# Editing a minibinder against a PTS system fructose IIA component

Our target was the PTS system fructose IIA component from Candidatus Accumulibacter.

Target sequence: MCLPTTLCRRASVSPLARPGVLLIAHAPLAQAFVCVAEHVLGRVDRPLAALDLAADDSREHALLAAQSLAAGMGCGDLLILVDIHGGPSPCVVAQRLCEIWGPRARLVGGLNVAMLLTALECSDGEVGRLAEEVAEAARIGVCNGGLS

Starting binder: PSKKEEARAKAKAALESDDLEELKAAGEEVMDLLAEFVEDPDDYEFFRNIHEMVVELDDPEDYKGFFKGAALYAR

The predicted pose of the binder on its target:
Amino acid sequence: MCLPTTLCRRASVSPLARPGVLLIAHAPLAQAFVCVAEHVLGRVDRPLAALDLAADDSREHALLAAQSLAAGMGCGDLLILVDIHGGPSPCVVAQRLCEIWGPRARLVGGLNVAMLLTALECSDGEVGRLAEEVAEAARIGVCNGGLS
Amino acid sequence: PSKKEEARAKAKAALESDDLEELKAAGEEVMDLLAEFVEDPDDYEFFRNIHEMVVELDDPEDYKGFFKGAALYAR
Repeated sequence: MCLPTTLCRRASVSPLARPGVLLIAHAPLAQAFVCVAEHVLGRVDRPLAALDLAADDSREHALLAAQSLAAGMGCGDLLILVDIHGGPSPCVVAQRLCEIWGPRARLVGGLNVAMLLTALECSDGEVGRLAEEVAEAARIGVCNGGLS
Repeated sequence: PSKKEEARAKAKAALESDDLEELKAAGEEVMDLLAEFVEDPDDYEFFRNIHEMVVELDDPEDYKGFFKGAALYAR
């Protein structure tokens, strides 16, 4: 089920315009990434929430859960990170959430640890630029041998 | 306790229940509490819309999602 009548959320309502980070992934991957971030950083100051989807979760219920977590973070800007880009449910749900949330939401697929750590440490105020930065960090974080 | 602390406590307590009637009652209480302390009207309206959808779907799992979001907001 889709919630198309929900109006686009306006831009930022916070003067500090700090993006919240929402992970949507195949269970149990989203929570596992949260645990890794907490281990590596010690504390996570940027709002961070995780939504793990089971194989039999309906997309309508998953979208409502995603909306609930996004609202809970209380951030005007929303950066959504998904494990697999494309047709799988995490990305489909994330795309729908971006439609509901409006222009201050961005979606990045292909989640890895480098992507997440960059998302939590970067303080750029413009969410589209942040999305570009985390995508680049994810690509750089994949090293096929060499002088690593 | 502040209204924010009450909302957090109520939402967390509701997460422990599987009884739909308890979840419904808790949902109404949490919305009343949010109305008392949420200052950003867009934040409040987003929770109000979510709660309306949760009530319409009448599914305990959707209520649990709502309470997780409310508890997170009320931190």

Every verdict on binding here came from assessing a predicted interface, so structures and outcomes alike were computed rather than measured.

## Phe46Asp

With Phe46Asp, the binder was predicted to hold the target more avidly. Phe46, in the binder's third helix, had rested against the target's Trp101, whereas aspartate only grazed Trp101 and Ala71. Less contact hardly explains a gain, but it suggests the ring was dispensable. This mutant became the current lead.

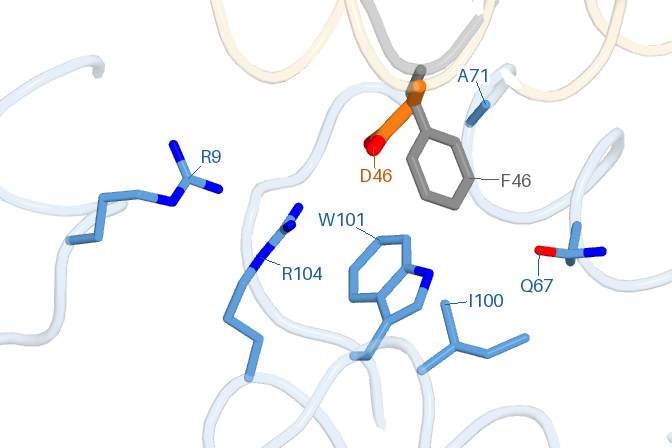
Phe46Asp near the target's Arg9, Ala71 and Trp101, with the old side chain gray, the new one orange and target residues blue. In every panel, a dashed line is a polar contact in that particular model; only those that persist from model to model count as bonds in the text.

## Asp46Phe + Leu72Arg

As far as predicted binding went, Asp46Phe + Leu72Arg was highly detrimental. No reliable pose emerged. The pair undid our previous gain and put a charge in the fourth helix, where leucine had covered the target's Gly72 and Met73. Arginine plausibly suited that nonpolar patch poorly, though it was not tested alone.

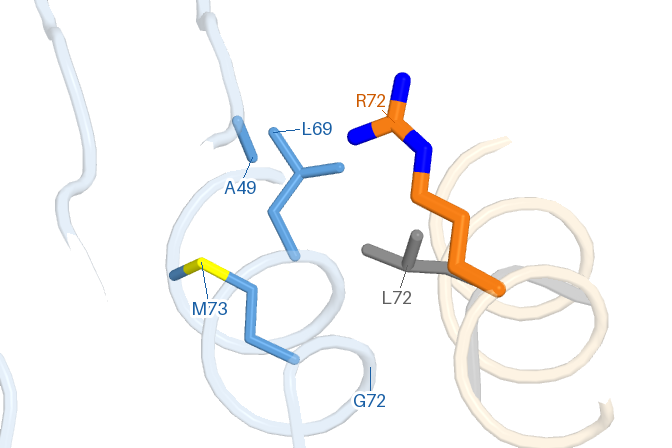
Leu72Arg, overlaid on the earlier pose, near the target's Leu69, Gly72 and Met73.

## Leu72Phe

For Leu72Phe, the forecast was strongly unfavorable. The ring touched the target's Gly72 and Met73 just as leucine had, so the contacts leave the drop unexplained. Perhaps a flat, bulky ring fitted less well than a branched chain.

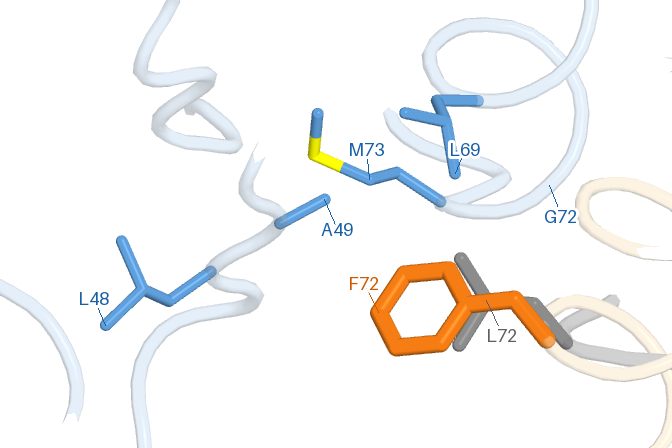
Leu72Phe beside the target's Ala49, Leu69, Gly72 and Met73.

## Phe47His

At first glance, Phe47His seemed to hurt modelled binding badly. Phe47, in the third helix, had leaned on the target's Ala71, and with histidine the complex could not be placed confidently. A smaller, polar ring was probably a poor cover for that methyl group.

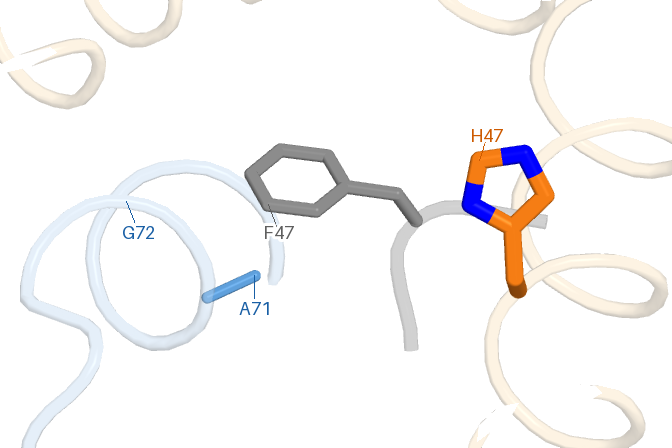
Phe47His, overlaid on the earlier pose, near the target's Ala71 and Gly72.

## Phe47Gln

With Phe47Gln, we could expect the binder to hold on far less avidly. Glutamine found no lasting partner, the binder shifted, and its Tyr73 lost the target's Gly74. Both polar replacements thus pointed to a need for hydrophobic surface at position 47.

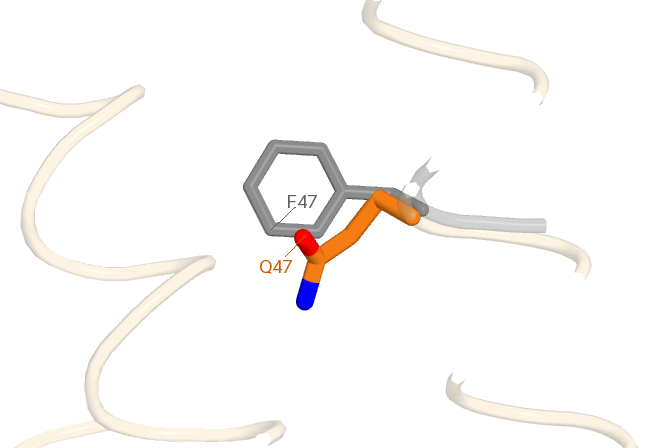
Phe47Gln, with the old binder overlaid on the new pose and no target residue near enough to draw.

## Asp43Val + Glu61Lys

In terms of computed binding, Asp43Val + Glu61Lys was beneficial. In the third helix, position 43 traded a salt bridge with the target's Arg10 for packing against its Gly74. In the fourth, Glu61 had lacked a steady partner, but lysine paired with the target's Asp57. The binder's Asp46 also gained a salt bridge to the target's Arg9.

New charge pairs may have outweighed the lost one, although we could not credit either edit alone. Both were carried forward in the current lead.

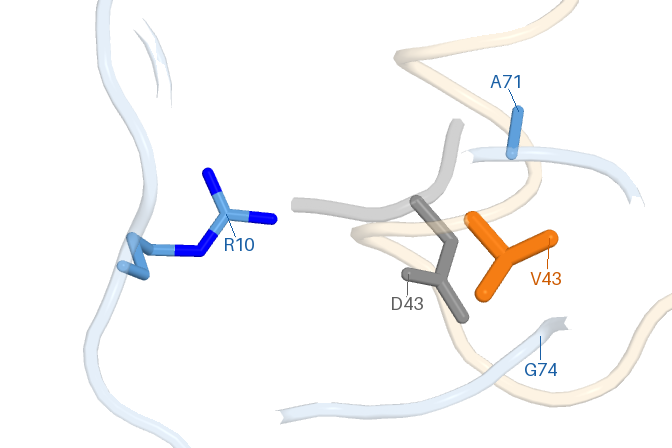
Asp43Val near the target's Arg10, Ala71 and Gly74.

## Tyr73Met

The prediction for Tyr73Met was unfavorable. This fourth-helix position kept its packing and backbone hydrogen bond with the target's Gly72, but lost Gly74. Glycines leave the backbone exposed, and a broad ring presumably covered it better than a slim chain. A new contact between the binder's Ile50 and the target's Ser68 did not compensate.

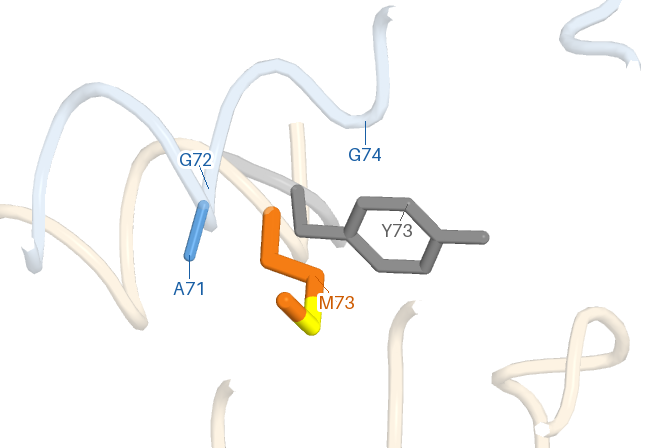
Tyr73Met beside the target's Ala71, Gly72 and Gly74.

## Asp62Gln + Tyr73Arg

On a quick look, Asp62Gln + Tyr73Arg appeared to damage predicted binding severely. Glutamine, in the fourth helix, still hydrogen-bonded to the target's His61 but left its Leu64. Arginine held the target's Gly72 and, like methionine, missed Gly74. The pose moved, and the binder's Ile50 gained contacts while its Asp46 lost the salt bridge. Keeping the hydrogen bonds was apparently not enough.

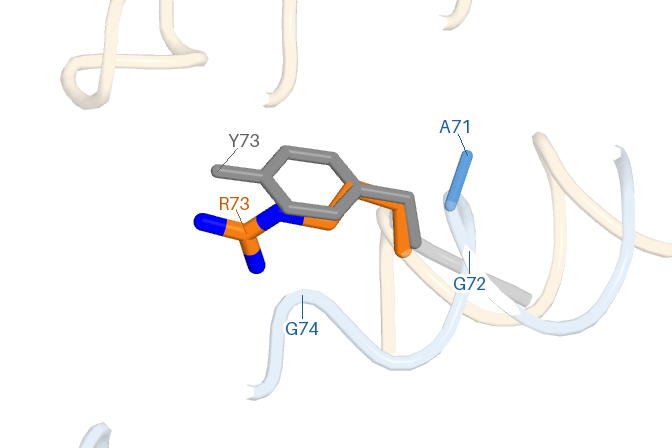
Tyr73Arg beside the target's Ala71, Gly72 and Gly74.

## Leu72Val

With Leu72Val, the binder was expected to bind less avidly. Valine still reached the target's Gly72 and Met73, but despite new contacts elsewhere, the binder's Tyr73 came off the target's Gly74. Since smaller and larger side chains had both fared worse, leucine's particular shape seemed to matter.

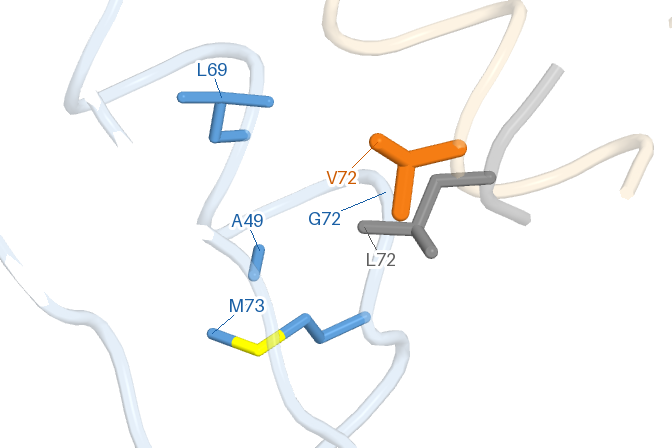
Leu72Val near the target's Leu69, Gly72 and Met73.

## Asp46Asn + Glu56Asp

Where modelled binding was concerned, Asp46Asn + Glu56Asp was very harmful. Neutral asparagine gave up the salt bridge to the target's Arg9 and merely brushed Ala71 and Trp101. The binder's Val54 also lost the target's Leu64. Position 56, in the third helix, had no steady contact either way, making the missing charge at 46 the likelier, though unproven, cause.

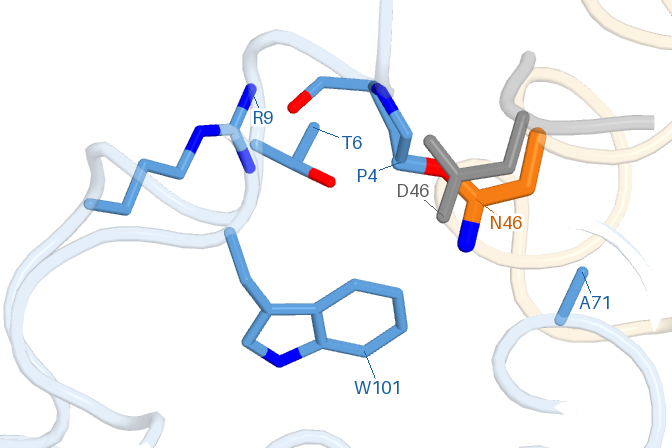
Asp46Asn near the target's Arg9, Ala71 and Trp101.

## Arg75Met

Arg75Met drew a sharply unfavorable prediction. Arginine, at the binder's tail, had only skimmed the target's Pro47, Gly72 and Met73, and methionine made no lasting contact. Such faint contacts cannot account for so large a drop.

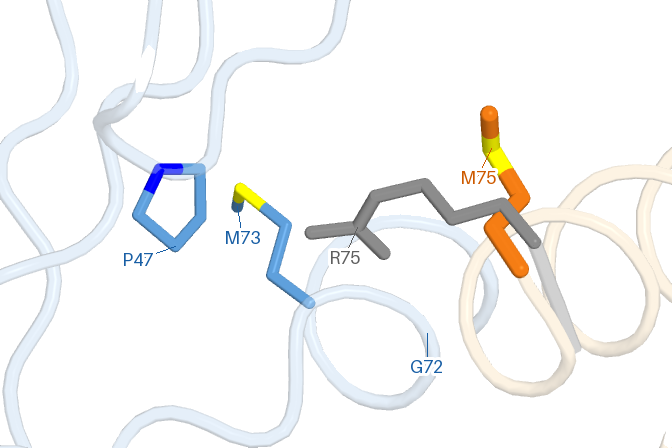
Arg75Met near the target's Pro47, Gly72 and Met73.

## Val54Met

In brief, Val54Met seemed to weaken computed binding. Valine, in the third helix, had sat against the target's Leu64. Methionine scarcely reached it despite being longer, and the binder's Ile50 picked up that contact. A compact side chain may have fitted this spot better.

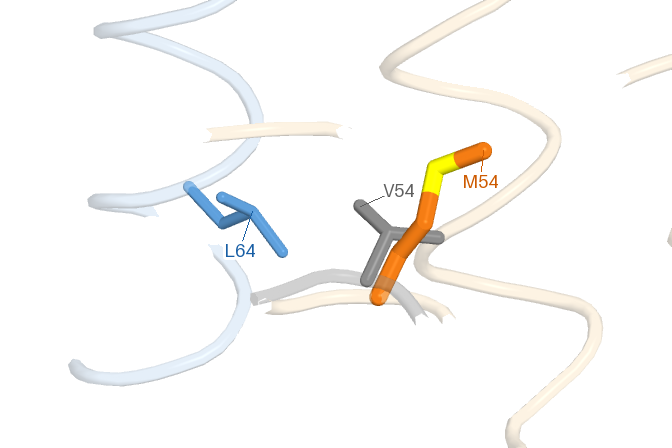
Val54Met beside the target's Leu64.

## Val54Lys + Tyr73Asn

With Val54Lys + Tyr73Asn, the binder looked set to bind far less avidly in the prediction. No trustworthy pose remained. The edits put a charge where valine had met the target's Leu64 and removed the ring covering its Gly72 and Gly74. Either could have been responsible.

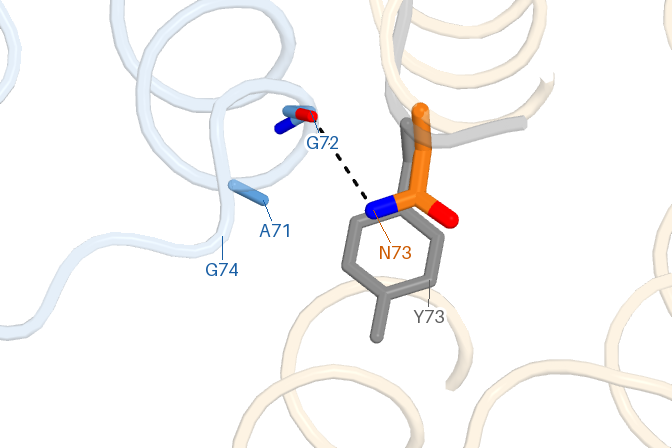
Tyr73Asn near the target's Ala71, Gly72 and Gly74.

## Asp62Met + Leu72His

For predicted binding, Asp62Met + Leu72His was deeply detrimental. Methionine lay against the target's Glu60, His61 and Leu64 but lost aspartate's hydrogen bond to His61. Histidine left the target's Gly72, bonded to the backbone of Leu48, and touched Ala49, Leu69 and Met73. Meanwhile, the binder's Tyr73 lost both its backbone hydrogen bond and the target's Gly74. The many new contacts apparently could not replace the old ones.

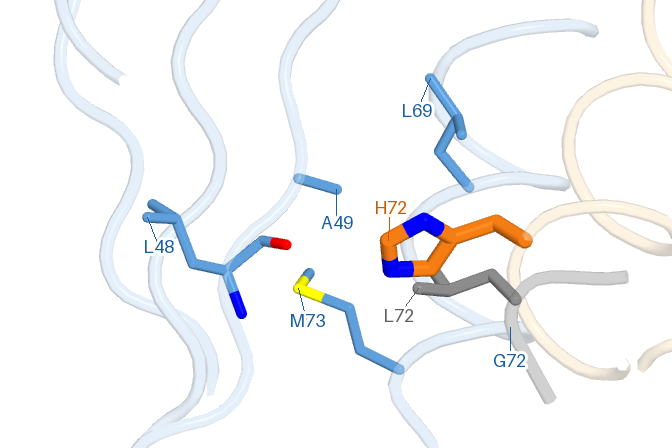
Leu72His among the target's Leu48, Ala49, Leu69 and Met73.

## Asp46Ile + Ile50Ser

The outlook for Asp46Ile + Ile50Ser was very unfavorable in the model. We obtained no dependable pose. Isoleucine could not keep the salt bridge to the target's Arg9, and serine removed much of the third-helix side chain that had rested on its Gln67. Both losses may have contributed.

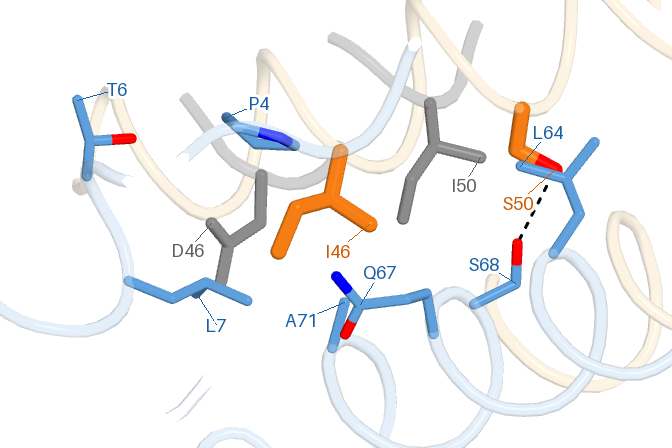
Asp46Ile + Ile50Ser with the target's Leu64, Gln67, Ser68 and Ala71.

## Met53Leu

At a glance, Met53Leu seemed roughly neutral for predicted binding. Methionine, in the third helix, had packed against the target's Thr5 and Leu64, while leucine only grazed Leu64. That packing probably contributed little, and the current lead kept methionine.

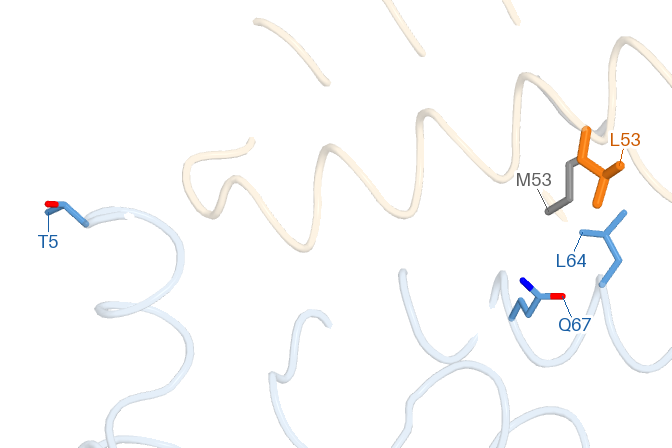
Met53Leu near the target's Thr5, Leu64 and Gln67.

## Gly65Ala

With Gly65Ala, the binder was predicted to bind more avidly. Glycine, in the fourth helix, had just brushed the target's Ser68. Alanine nestled against the target's own Ala65 and made a backbone hydrogen bond to Ser68. The methyl group may have filled a small gap, and alanine also favors helices.

The binder's Ile50 gained the target's Ser68, while its Asp62 stopped packing against the target's His61 and its Asp46 lost the salt bridge, which was evidently not essential. This mutant became the current lead.

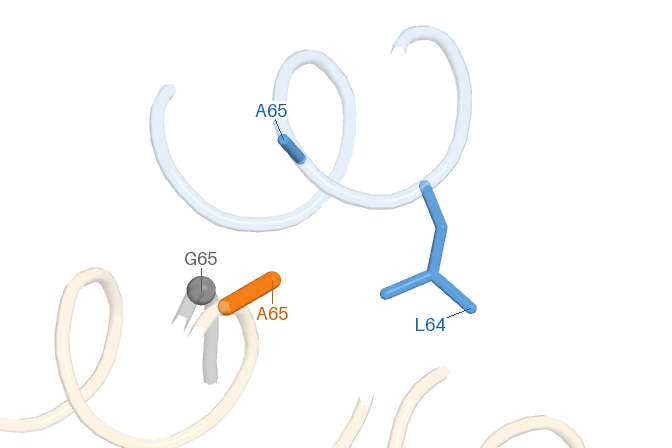
Gly65Ala beside the target's Leu64 and Ala65.

## Ile50Leu + Val54Phe

As for expected binding, Ile50Leu + Val54Phe was detrimental. Leucine kept the target's Gln67 and Ser68, and phenylalanine reached Ser68 as well as Leu64. But the pose shifted: the binder's Met53 and Leu57 gained contacts, while its Phe47 lost the target's Gly72 and its Asp62 lost Leu64. Extra bulk may have displaced the helices, though neither edit was isolated.

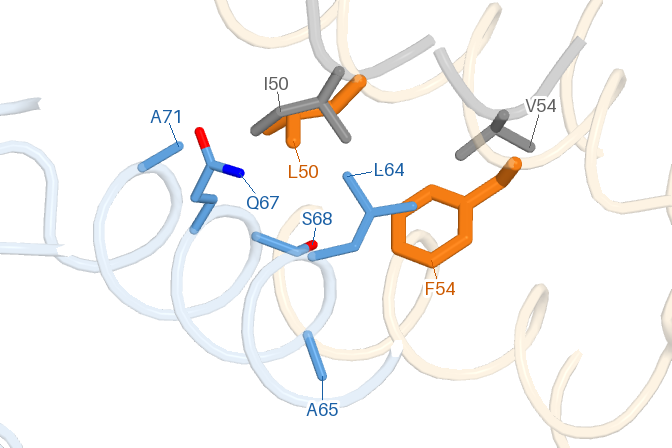
Ile50Leu + Val54Phe near the target's Leu64, Gln67 and Ser68.

## What this target wants

The best design carried Asp43Val + Phe46Asp + Glu61Lys + Gly65Ala. It had a confidently modelled interface and was predicted to bind far better than the starting binder.

Final binder: PSKKEEARAKAKAALESDDLEELKAAGEEVMDLLAEFVEDPDVYEDFRNIHEMVVELDDPKDYKAFFKGAALYAR

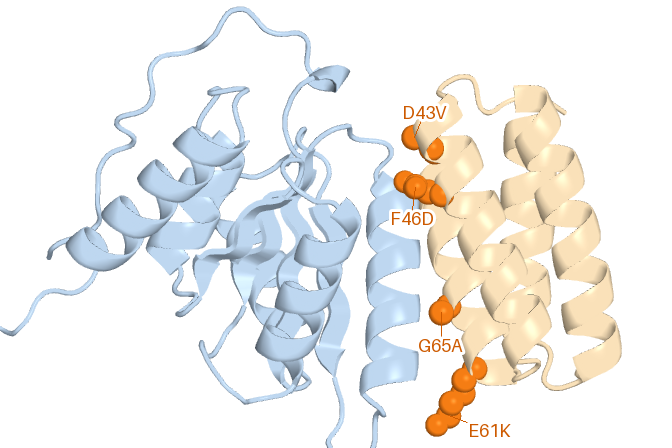
The whole final complex, with the target pale blue, the binder pale orange and side chains that differ from the start as orange spheres.

The predictions favored laying the binder's third and fourth helices along the target's helix from His61 to Met73. In the third helix, they favored hydrophobic side chains: Phe47 over the target's Ala71 and Gly72, Ile50 on its Gln67 and Ser68, and compact Val54 on its Leu64.

In the fourth helix, the favored arrangement put Lys61 against the target's His61, with the binder's Asp62 hydrogen-bonded to that histidine. The binder's small Ala65 and Gly69 made backbone hydrogen bonds to the target's Ser68. Its Leu72 covered the target's Gly72 and Met73, and its Tyr73 lay across the target's Gly72 and Gly74, bonding backbone to backbone with Gly72.

At the binder's edges, the predictions preferred Asp46 and Arg75 for reasons the final contacts did not reveal, and tolerated leucine at 53. They argued against polar residues at 47, extra bulk at 54, resizing Leu72 and giving up the ring at 73, even when the change brought new contacts elsewhere.